Scientist: Which surface does this nanobody cover on its target, a GIY-YIG domain-containing protein from Alteromonadaceae?

Colleague: Mostly a helical face, along with neighbouring loops. The structures and binding effects are all computed, not measured, and may be mistaken.

Scientist: The target is: MAQSITANAGSTHQGSINTQWYLYLIENKLGQLYTGITTEPKRRIAQHRGELKGGAKALKGKSPLVFRAVFEVANKSEASKLEYAVKKMSRLQKDNIINKGQLNELPCIKSQFDV

The starting nanobody is: QVQLVESGGGLVQAGGSLRLSCAASGRLSDVLYIGWFRQAPGKERDIVAAISLSDGDTYYADSVKGRFTISRDNAKNTVYLQMNSLKPEDTAVYYCNAASGDPDTNRITFSWGQGTQVTVSS

Co-folded model of the target and the binder:
């Protein structure tokens, strides 16, 4: 059951109620980059690998798939803005994000999702 | 460094149409996209549609596909959102949004218009 909502100012462990959004870059076997957003990066890449239903058509049959970057984003609205902006970046700009390990103020946390 | 001014909102009956305009000015050379977001009371600001300034590719949220069309008039630096077959759930403040990618620092910055109210009555 989800945690109950309380009026107490000291109730600070509501992170499990608030959905965490992530932006990711996945590299396929051809070295091509795919940009997406999700609330569950490990489950999402399993979908893309065909281990679960619902992977993107663009990644079908292109395993191995690896995360090249994962960023924690404040909410879905921010994730959507960043997703489309990154999708429209050049390959050089995407490579720079990956190499710096940083998108704006967001550090790359892909190591938390190595599977 | 990008300024956006929306117009075209208003009150319309369900099934009707509206056309929103977003006039863009300032430094447009680094703009990756111009698009529309909307915010209904008590909800997050959600993407509606976007158009890439480099290649003209478009994006639509599933909830508006087939009903809304985004387009650009390059001569006027204006992006339009044609909204057809409007439903009460389309009621929101619509914001024009631009994302710019600085090629030197690879930072993304966002610019927003003031918002325009769209109200769809049943």
């Amino acid at each position: 059951m989800a945690q109950s909502i309380t009026a107490n100012a000291g109730s600070t462990h509501q992170g499990s109620i608030n959905t965490q959004w992530y932006l990711y870059l996945i590299e396929n076997k051809l070295g091509q980059l795919y940009t997406g957003i999700t609330t569950e990066p490990k489950r999402r890449i399993a979908q893309h690998r065909g281990e679960l239903k619902g992977g993107a058509k663009a990644l079908k049959g292109k395993s191995p798939l690896v995360f090249r970057a994962v960023f924690e984003v404040a909410n879905k609205s921010e994730a959507s803005k960043l997703e489309y902006a990154v999708k429209k970046m050049s390959r050089l700009q995407k490579d720079n994000i990956i190499n710096k390990g940083q998108l704006n103020e967001l550090p790359c946390i892909k190591s938390q999702f190595d599977v | 460094q990008v300024q956006l001014v929306e117009s075209g909102g208003g009150l319309v009956q369900a099934g009707g149409s509206l056309r929103l305009s977003c006039a863009a000015s300032g430094r447009l050379s680094d703009v990756l996209y111009i698009g529309w977001f909307r915010q209904a009371p008590g909800k997050e600001r959600d993407i509606v549609a976007a158009i890439s300034l480099s290649d003209g590719d478009t994006y639509y949220a599933d909830s508006v596909k087939g009903r809304f069309t985004i387009s650009r008039d390059n001569a006027k630096n204006t992006v339009y959102l044609q909204m057809n077959s409007l439903k009460p759930e389309d009621t929101a403040v619509y914001y024009c949004n631009a994302a710019s990618g600085d090629p030197d620092t690879n930072r993304i910055t966002f610019s927003w218009g003031q918002g325009t109210q769209v109200t769809v009555s049943s």

Numbering runs sequentially along each chain, with no antibody scheme. In the binder's CDR3, Ile108 rests against target Ala85, Met89 and Leu103 and makes a backbone hydrogen bond with Asn104. Which way does Ile108→Pro move binding?

Colleague: Sharply downward in the prediction, with no reliable bound arrangement. Proline lacks a backbone NH and restricts the loop, which may disrupt both bonding and packing.

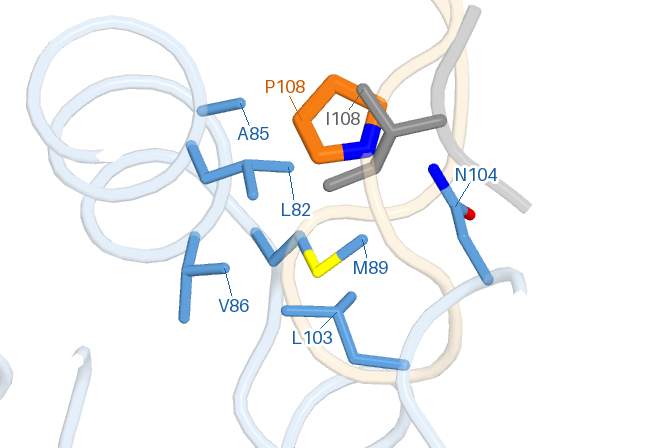
Ile108→Pro near target Ala85, Met89 and Asn104, with the old side chain gray, the new one orange and target residues blue. Here and below, any dashes link polar atoms that lie close in one sampled model; only those that persist from model to model count as bonds in the text.

Scientist: Binder Phe110, also in CDR3, lies against target Lys81 and Leu82. Is Phe110→Val better or worse than the current lead?

Colleague: Far worse, by prediction, and no convincing complex emerges. Valine is probably too short to cover leucine and lysine's hydrocarbon stem.

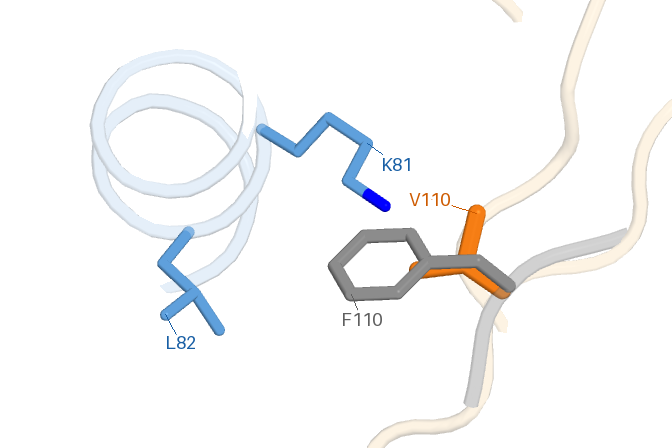
Phe110→Val beside target Lys81 and Leu82.

Scientist: In CDR2, binder Ser52 touches target Lys88. Does Ser52→Asn sacrifice binding strength?

Colleague: Yes, predicted strength falls. Asparagine still touches Lys88, but binder Asp55 loses its salt bridge to that lysine, suggesting crowding.

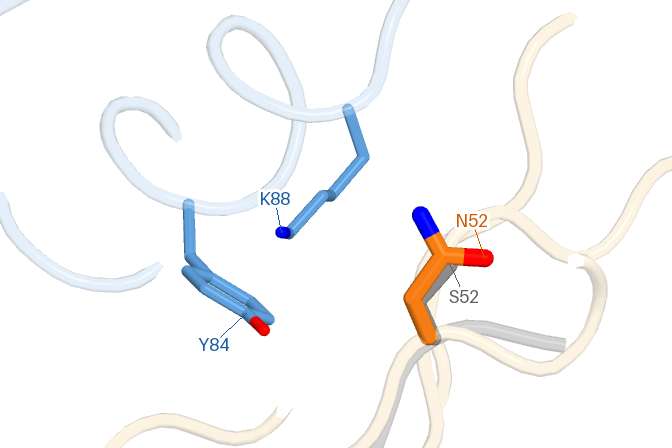
Ser52→Asn beside target Tyr84 and Lys88.

Scientist: Binder Leu32, in CDR1, nestles against target Ala85, Lys88 and Met89. Is Leu32→Thr harmful or helpful?

Colleague: Very harmful, the model suggests. Threonine only grazes Ala85 and Lys88 and misses Met89. Being shorter and more polar, it likely leaves this greasy patch underfilled.

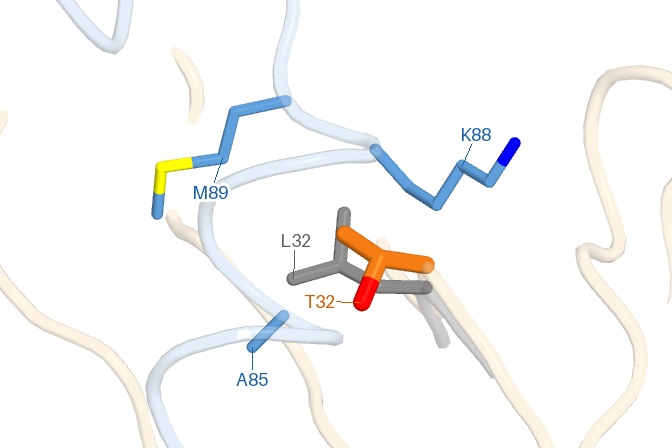
Leu32→Thr near target Ala85, Lys88 and Met89.

Scientist: Back to binder Phe110, over target Lys81 and Leu82. Where does Phe110→Leu shift affinity?

Colleague: Expected affinity drops steeply, and the placement is uncertain. With valine also faring badly, hydrophobicity alone seems insufficient; the broad, flat ring probably matters.

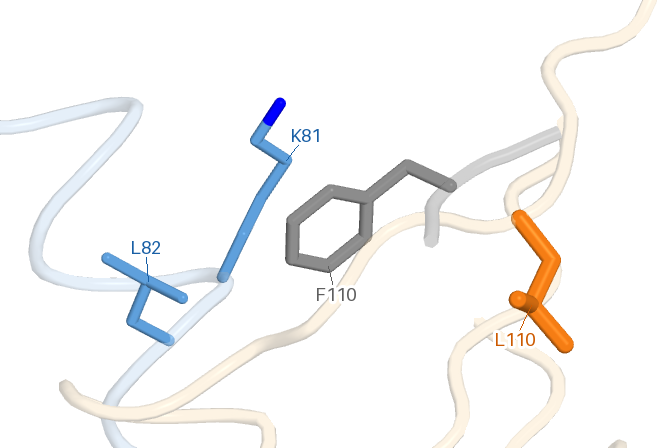
Phe110→Leu beside target Lys81 and Leu82.

Scientist: Take binder Ser52 again, against target Lys88. Is Ser52→Trp worse than the current lead?

Colleague: Yes, much worse as modelled. Tryptophan contacts Tyr84 and Lys88, but binder Leu32 loses Lys88 and binder Asp57 loses its hydrogen bond to Tyr84. The bulk seems to displace its neighbours.

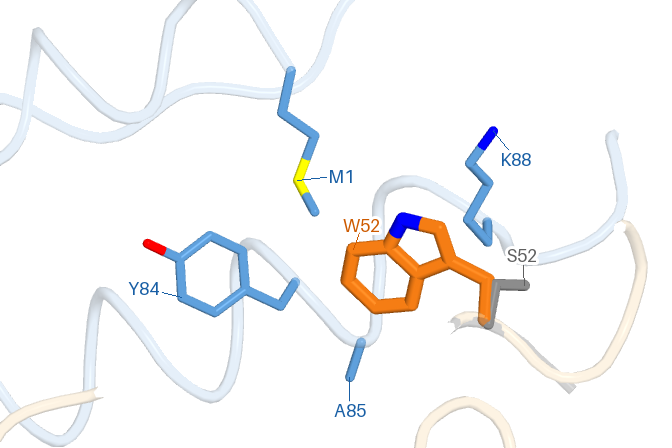
Ser52→Trp near target Tyr84 and Lys88, with the old binder overlaid on the new pose.

Scientist: In CDR3, binder Arg107 touches target Asn104 and forms a salt bridge with Glu105. What does Arg107→Gly do to binding?

Colleague: Predicted binding deteriorates greatly, leaving no trustworthy pose. Glycine removes the side chain facing that target loop and may also make CDR3 too flexible.

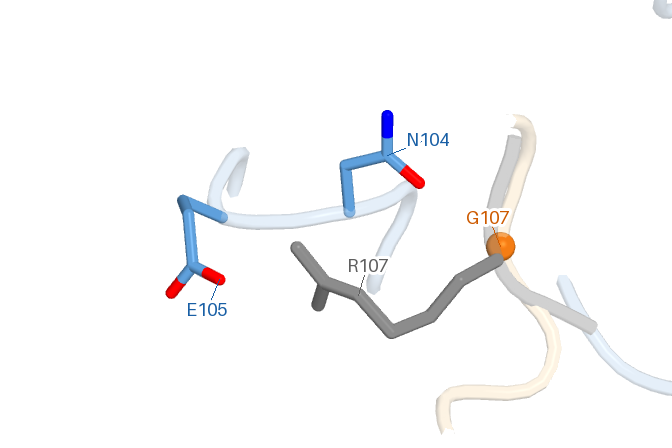
Arg107→Gly beside target Asn104 and Glu105.

Scientist: Binder Ile108 covers target Ala85, Met89 and Leu103 and bonds to Asn104. Does Ile108→Ser leave things better or worse?

Colleague: Far worse in the calculation, with no dependable fit. Serine retains the backbone NH that proline lacks, so the hydrophobic side chain itself seems important.

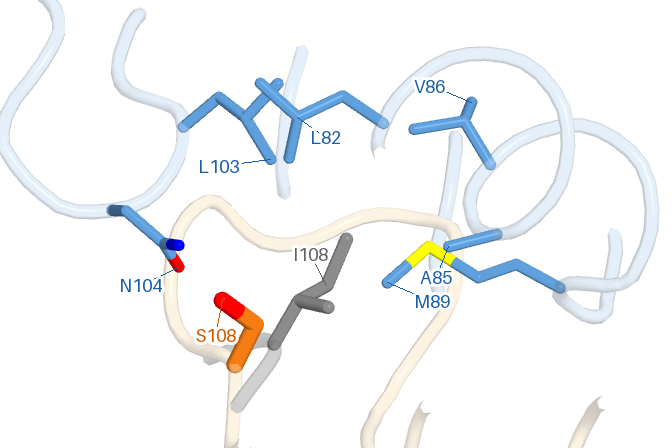
Ile108→Ser near target Ala85, Met89 and Leu103.

Scientist: Binder Asp57, in CDR2, has a backbone hydrogen bond with target Tyr84 and a salt bridge with Lys88. Does Asp57→Tyr cost strength?

Colleague: Yes, computed binding weakens. Tyrosine merely brushes both residues, so the ring apparently offers little in place of those polar bonds.

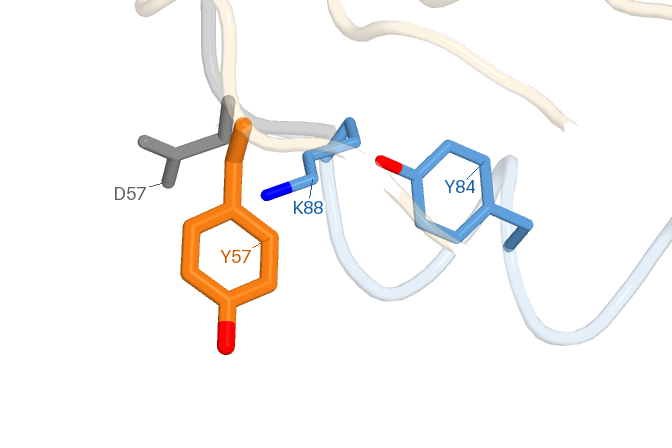
Asp57→Tyr beside target Tyr84 and Lys88.

Scientist: At that same link to target Tyr84 and Lys88, is Asp57→Phe harmful or helpful?

Colleague: It is predicted to be very harmful. Both bonds vanish, leaving only a glancing contact with Lys88. Phenylalanine lacks even tyrosine's hydroxyl, which may make it a poorer neighbour for a charged amine.

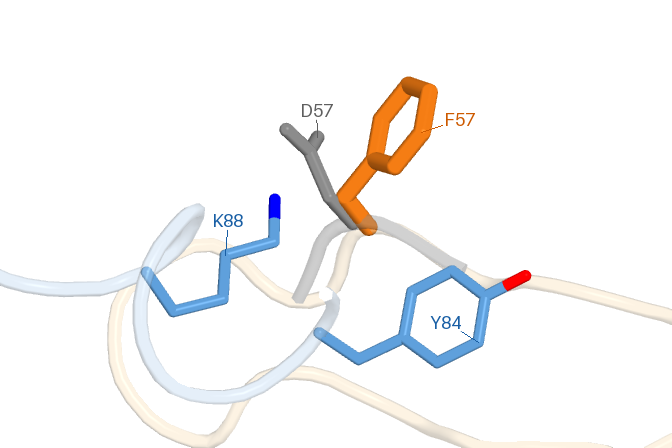
Asp57→Phe beside target Tyr84 and Lys88.

Scientist: Binder Asp55, also in CDR2, pairs with target Lys88's charge. Which way does Asp55→Arg push affinity?

Colleague: Far downward, in the model, which finds no secure pose. Reversing the charge plausibly turns attraction to Lys88 into repulsion.

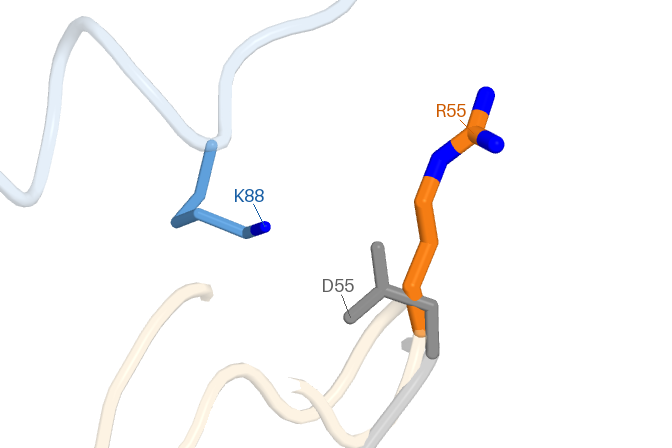
Asp55→Arg beside target Lys88.

Scientist: And is Asp55→Gln, at that same salt bridge, worse than the current lead?

Colleague: Yes, it is predicted to bind less well. Glutamine hardly reaches Lys88. A neutral amide forfeits the salt bridge without adding repulsion, perhaps explaining why it suffers less than arginine.

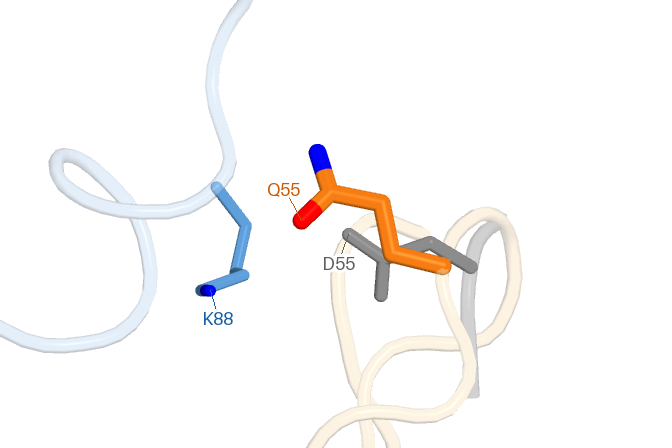
Asp55→Gln beside target Lys88.

Scientist: Binder Thr58, in CDR2, only skims target Tyr84. Does Thr58→Asp move binding in either direction?

Colleague: There is no clear predicted change, so the starting design remains the current lead. Aspartate skims Tyr84 too, suggesting a peripheral position.

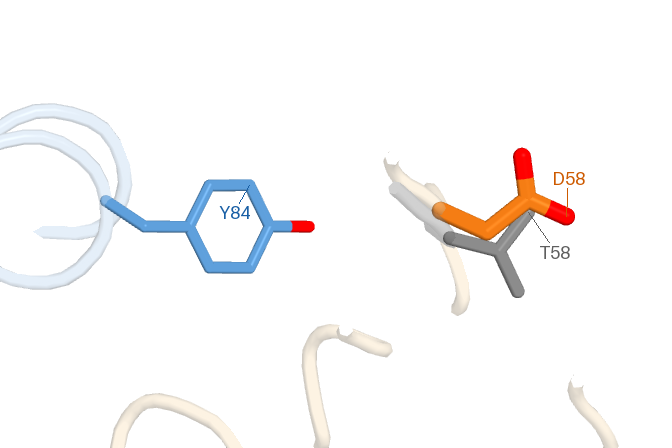
Thr58→Asp near target Tyr84.

Scientist: Returning to binder Ser52 and its contact with target Lys88, is Ser52→Gly better or worse?

Colleague: Better, by prediction, and it becomes the current lead. Glycine scarcely touches Tyr84 or Lys88, but binder Asp55 now packs against Lys88. Removing the side chain probably lets the lysine and loop settle together, consistent with the trouble larger residues cause.

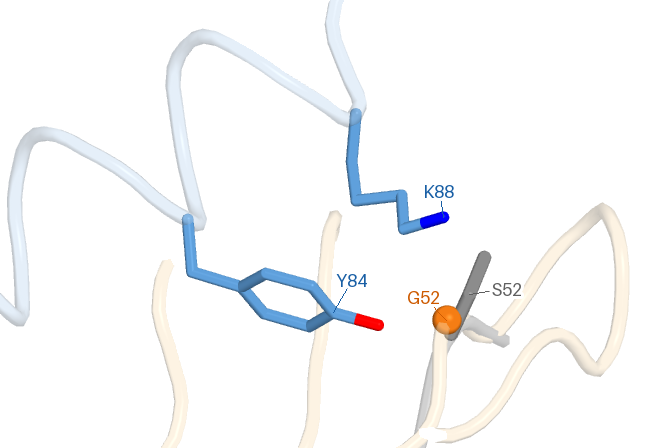
Ser52→Gly beside target Tyr84 and Lys88.

Scientist: With Gly52 kept, binder Arg107 has its salt bridge to target Glu105. Does Arg107→Tyr sacrifice strength?

Colleague: No, modelled strength is about preserved, though the current lead keeps arginine. Tyrosine lies against Asn104 and Glu105 and hydrogen-bonds to the latter, apparently compensating for the lost charge.

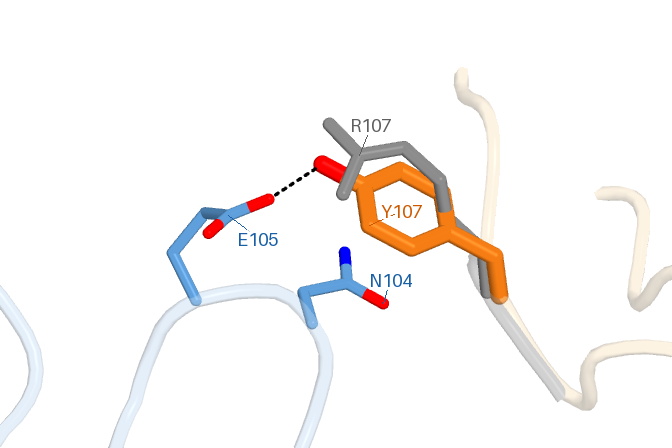
Arg107→Tyr beside target Asn104 and Glu105.

Scientist: Binder Gly101, in CDR3, makes only faint contact with target Gln93. Is Gly101→Val harmful or helpful?

Colleague: Helpful, the prediction says, so it joins Gly52 in the current lead. Valine packs against Gln93, and binder Asn106 gains a hydrogen bond to target Asn96. The added side chain may fill a gap and steady the loop.

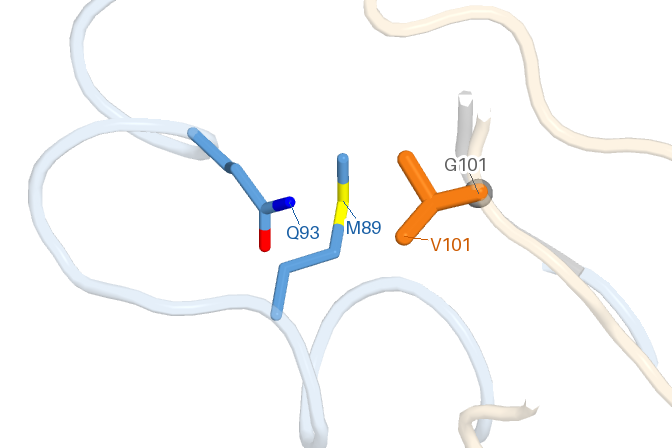
Gly101→Val near target Met89 and Gln93.

Scientist: With Val101 in place, binder Arg107 still pairs with target Glu105. Where does Arg107→Tyr shift affinity now?

Colleague: Expected affinity is roughly unchanged, and arginine stays. Tyrosine covers Asn104 and Glu105 without the hydrogen bond this time, so packing may be enough.

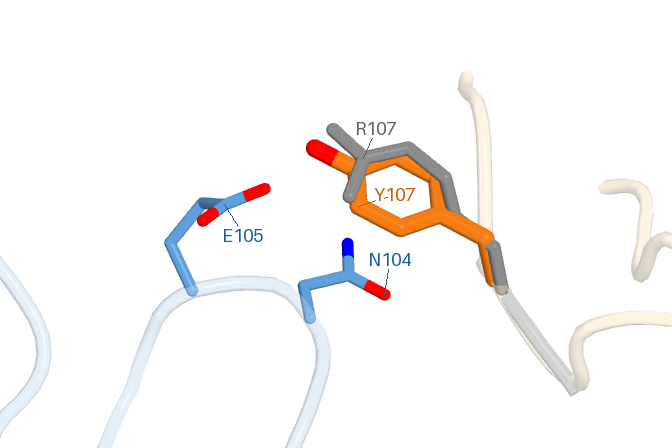
Arg107→Tyr in the Val101 design, beside target Asn104 and Glu105.

Scientist: Binder Asp57 still bonds to target Tyr84 and Lys88. Is Asp57→Gln worse than the current lead?

Colleague: No, it is predicted to be about equivalent, and aspartate stays. Glutamine gives up both original bonds but hydrogen-bonds to Lys88, which neither aromatic swap does. A polar partner seems sufficient here, even uncharged.

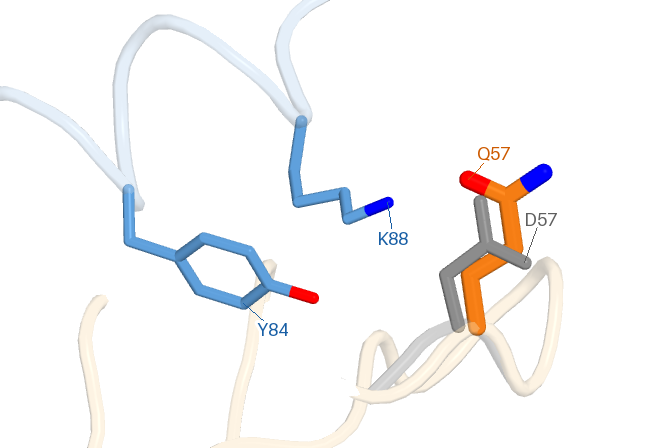
Asp57→Gln beside target Tyr84 and Lys88.

Scientist: Which design comes out best overall?

Colleague: The one carrying Ser52→Gly and Gly101→Val. It is predicted to bind far better than the start, with a confidently modelled interface.

Its sequence is: QVQLVESGGGLVQAGGSLRLSCAASGRLSDVLYIGWFRQAPGKERDIVAAIGLSDGDTYYADSVKGRFTISRDNAKNTVYLQMNSLKPEDTAVYYCNAASVDPDTNRITFSWGQGTQVTVSS

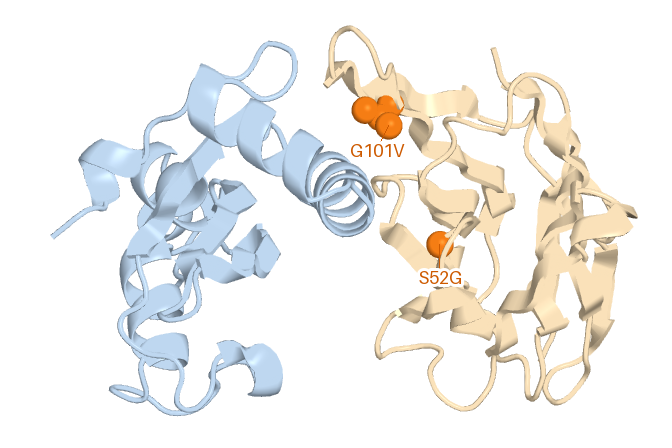
The final complex, with the target pale blue, the binder pale orange and the changed positions as orange spheres.

Scientist: So what does this target want from a binder?

Colleague: The predictions favor hydrophobic cover for its helical face: binder Leu32 and Ile108 over target Ala85 and Met89, and an aromatic ring at binder 110 over target Lys81 and Leu82. Around target Lys88, they favor a negative charge at binder 55, aspartate or glutamine at 57, and glycine at 52 to leave room. Binder Val101 adds packing against target Gln93, while 107 suits a large residue, arginine or tyrosine, that reaches target Glu105.

They argue against shrinking the side chains at binder 32, 108 and 110, and against proline at 108, glycine at 107, bulk at 52, aromatic rings at 57, and a neutral or especially a positive residue at 55.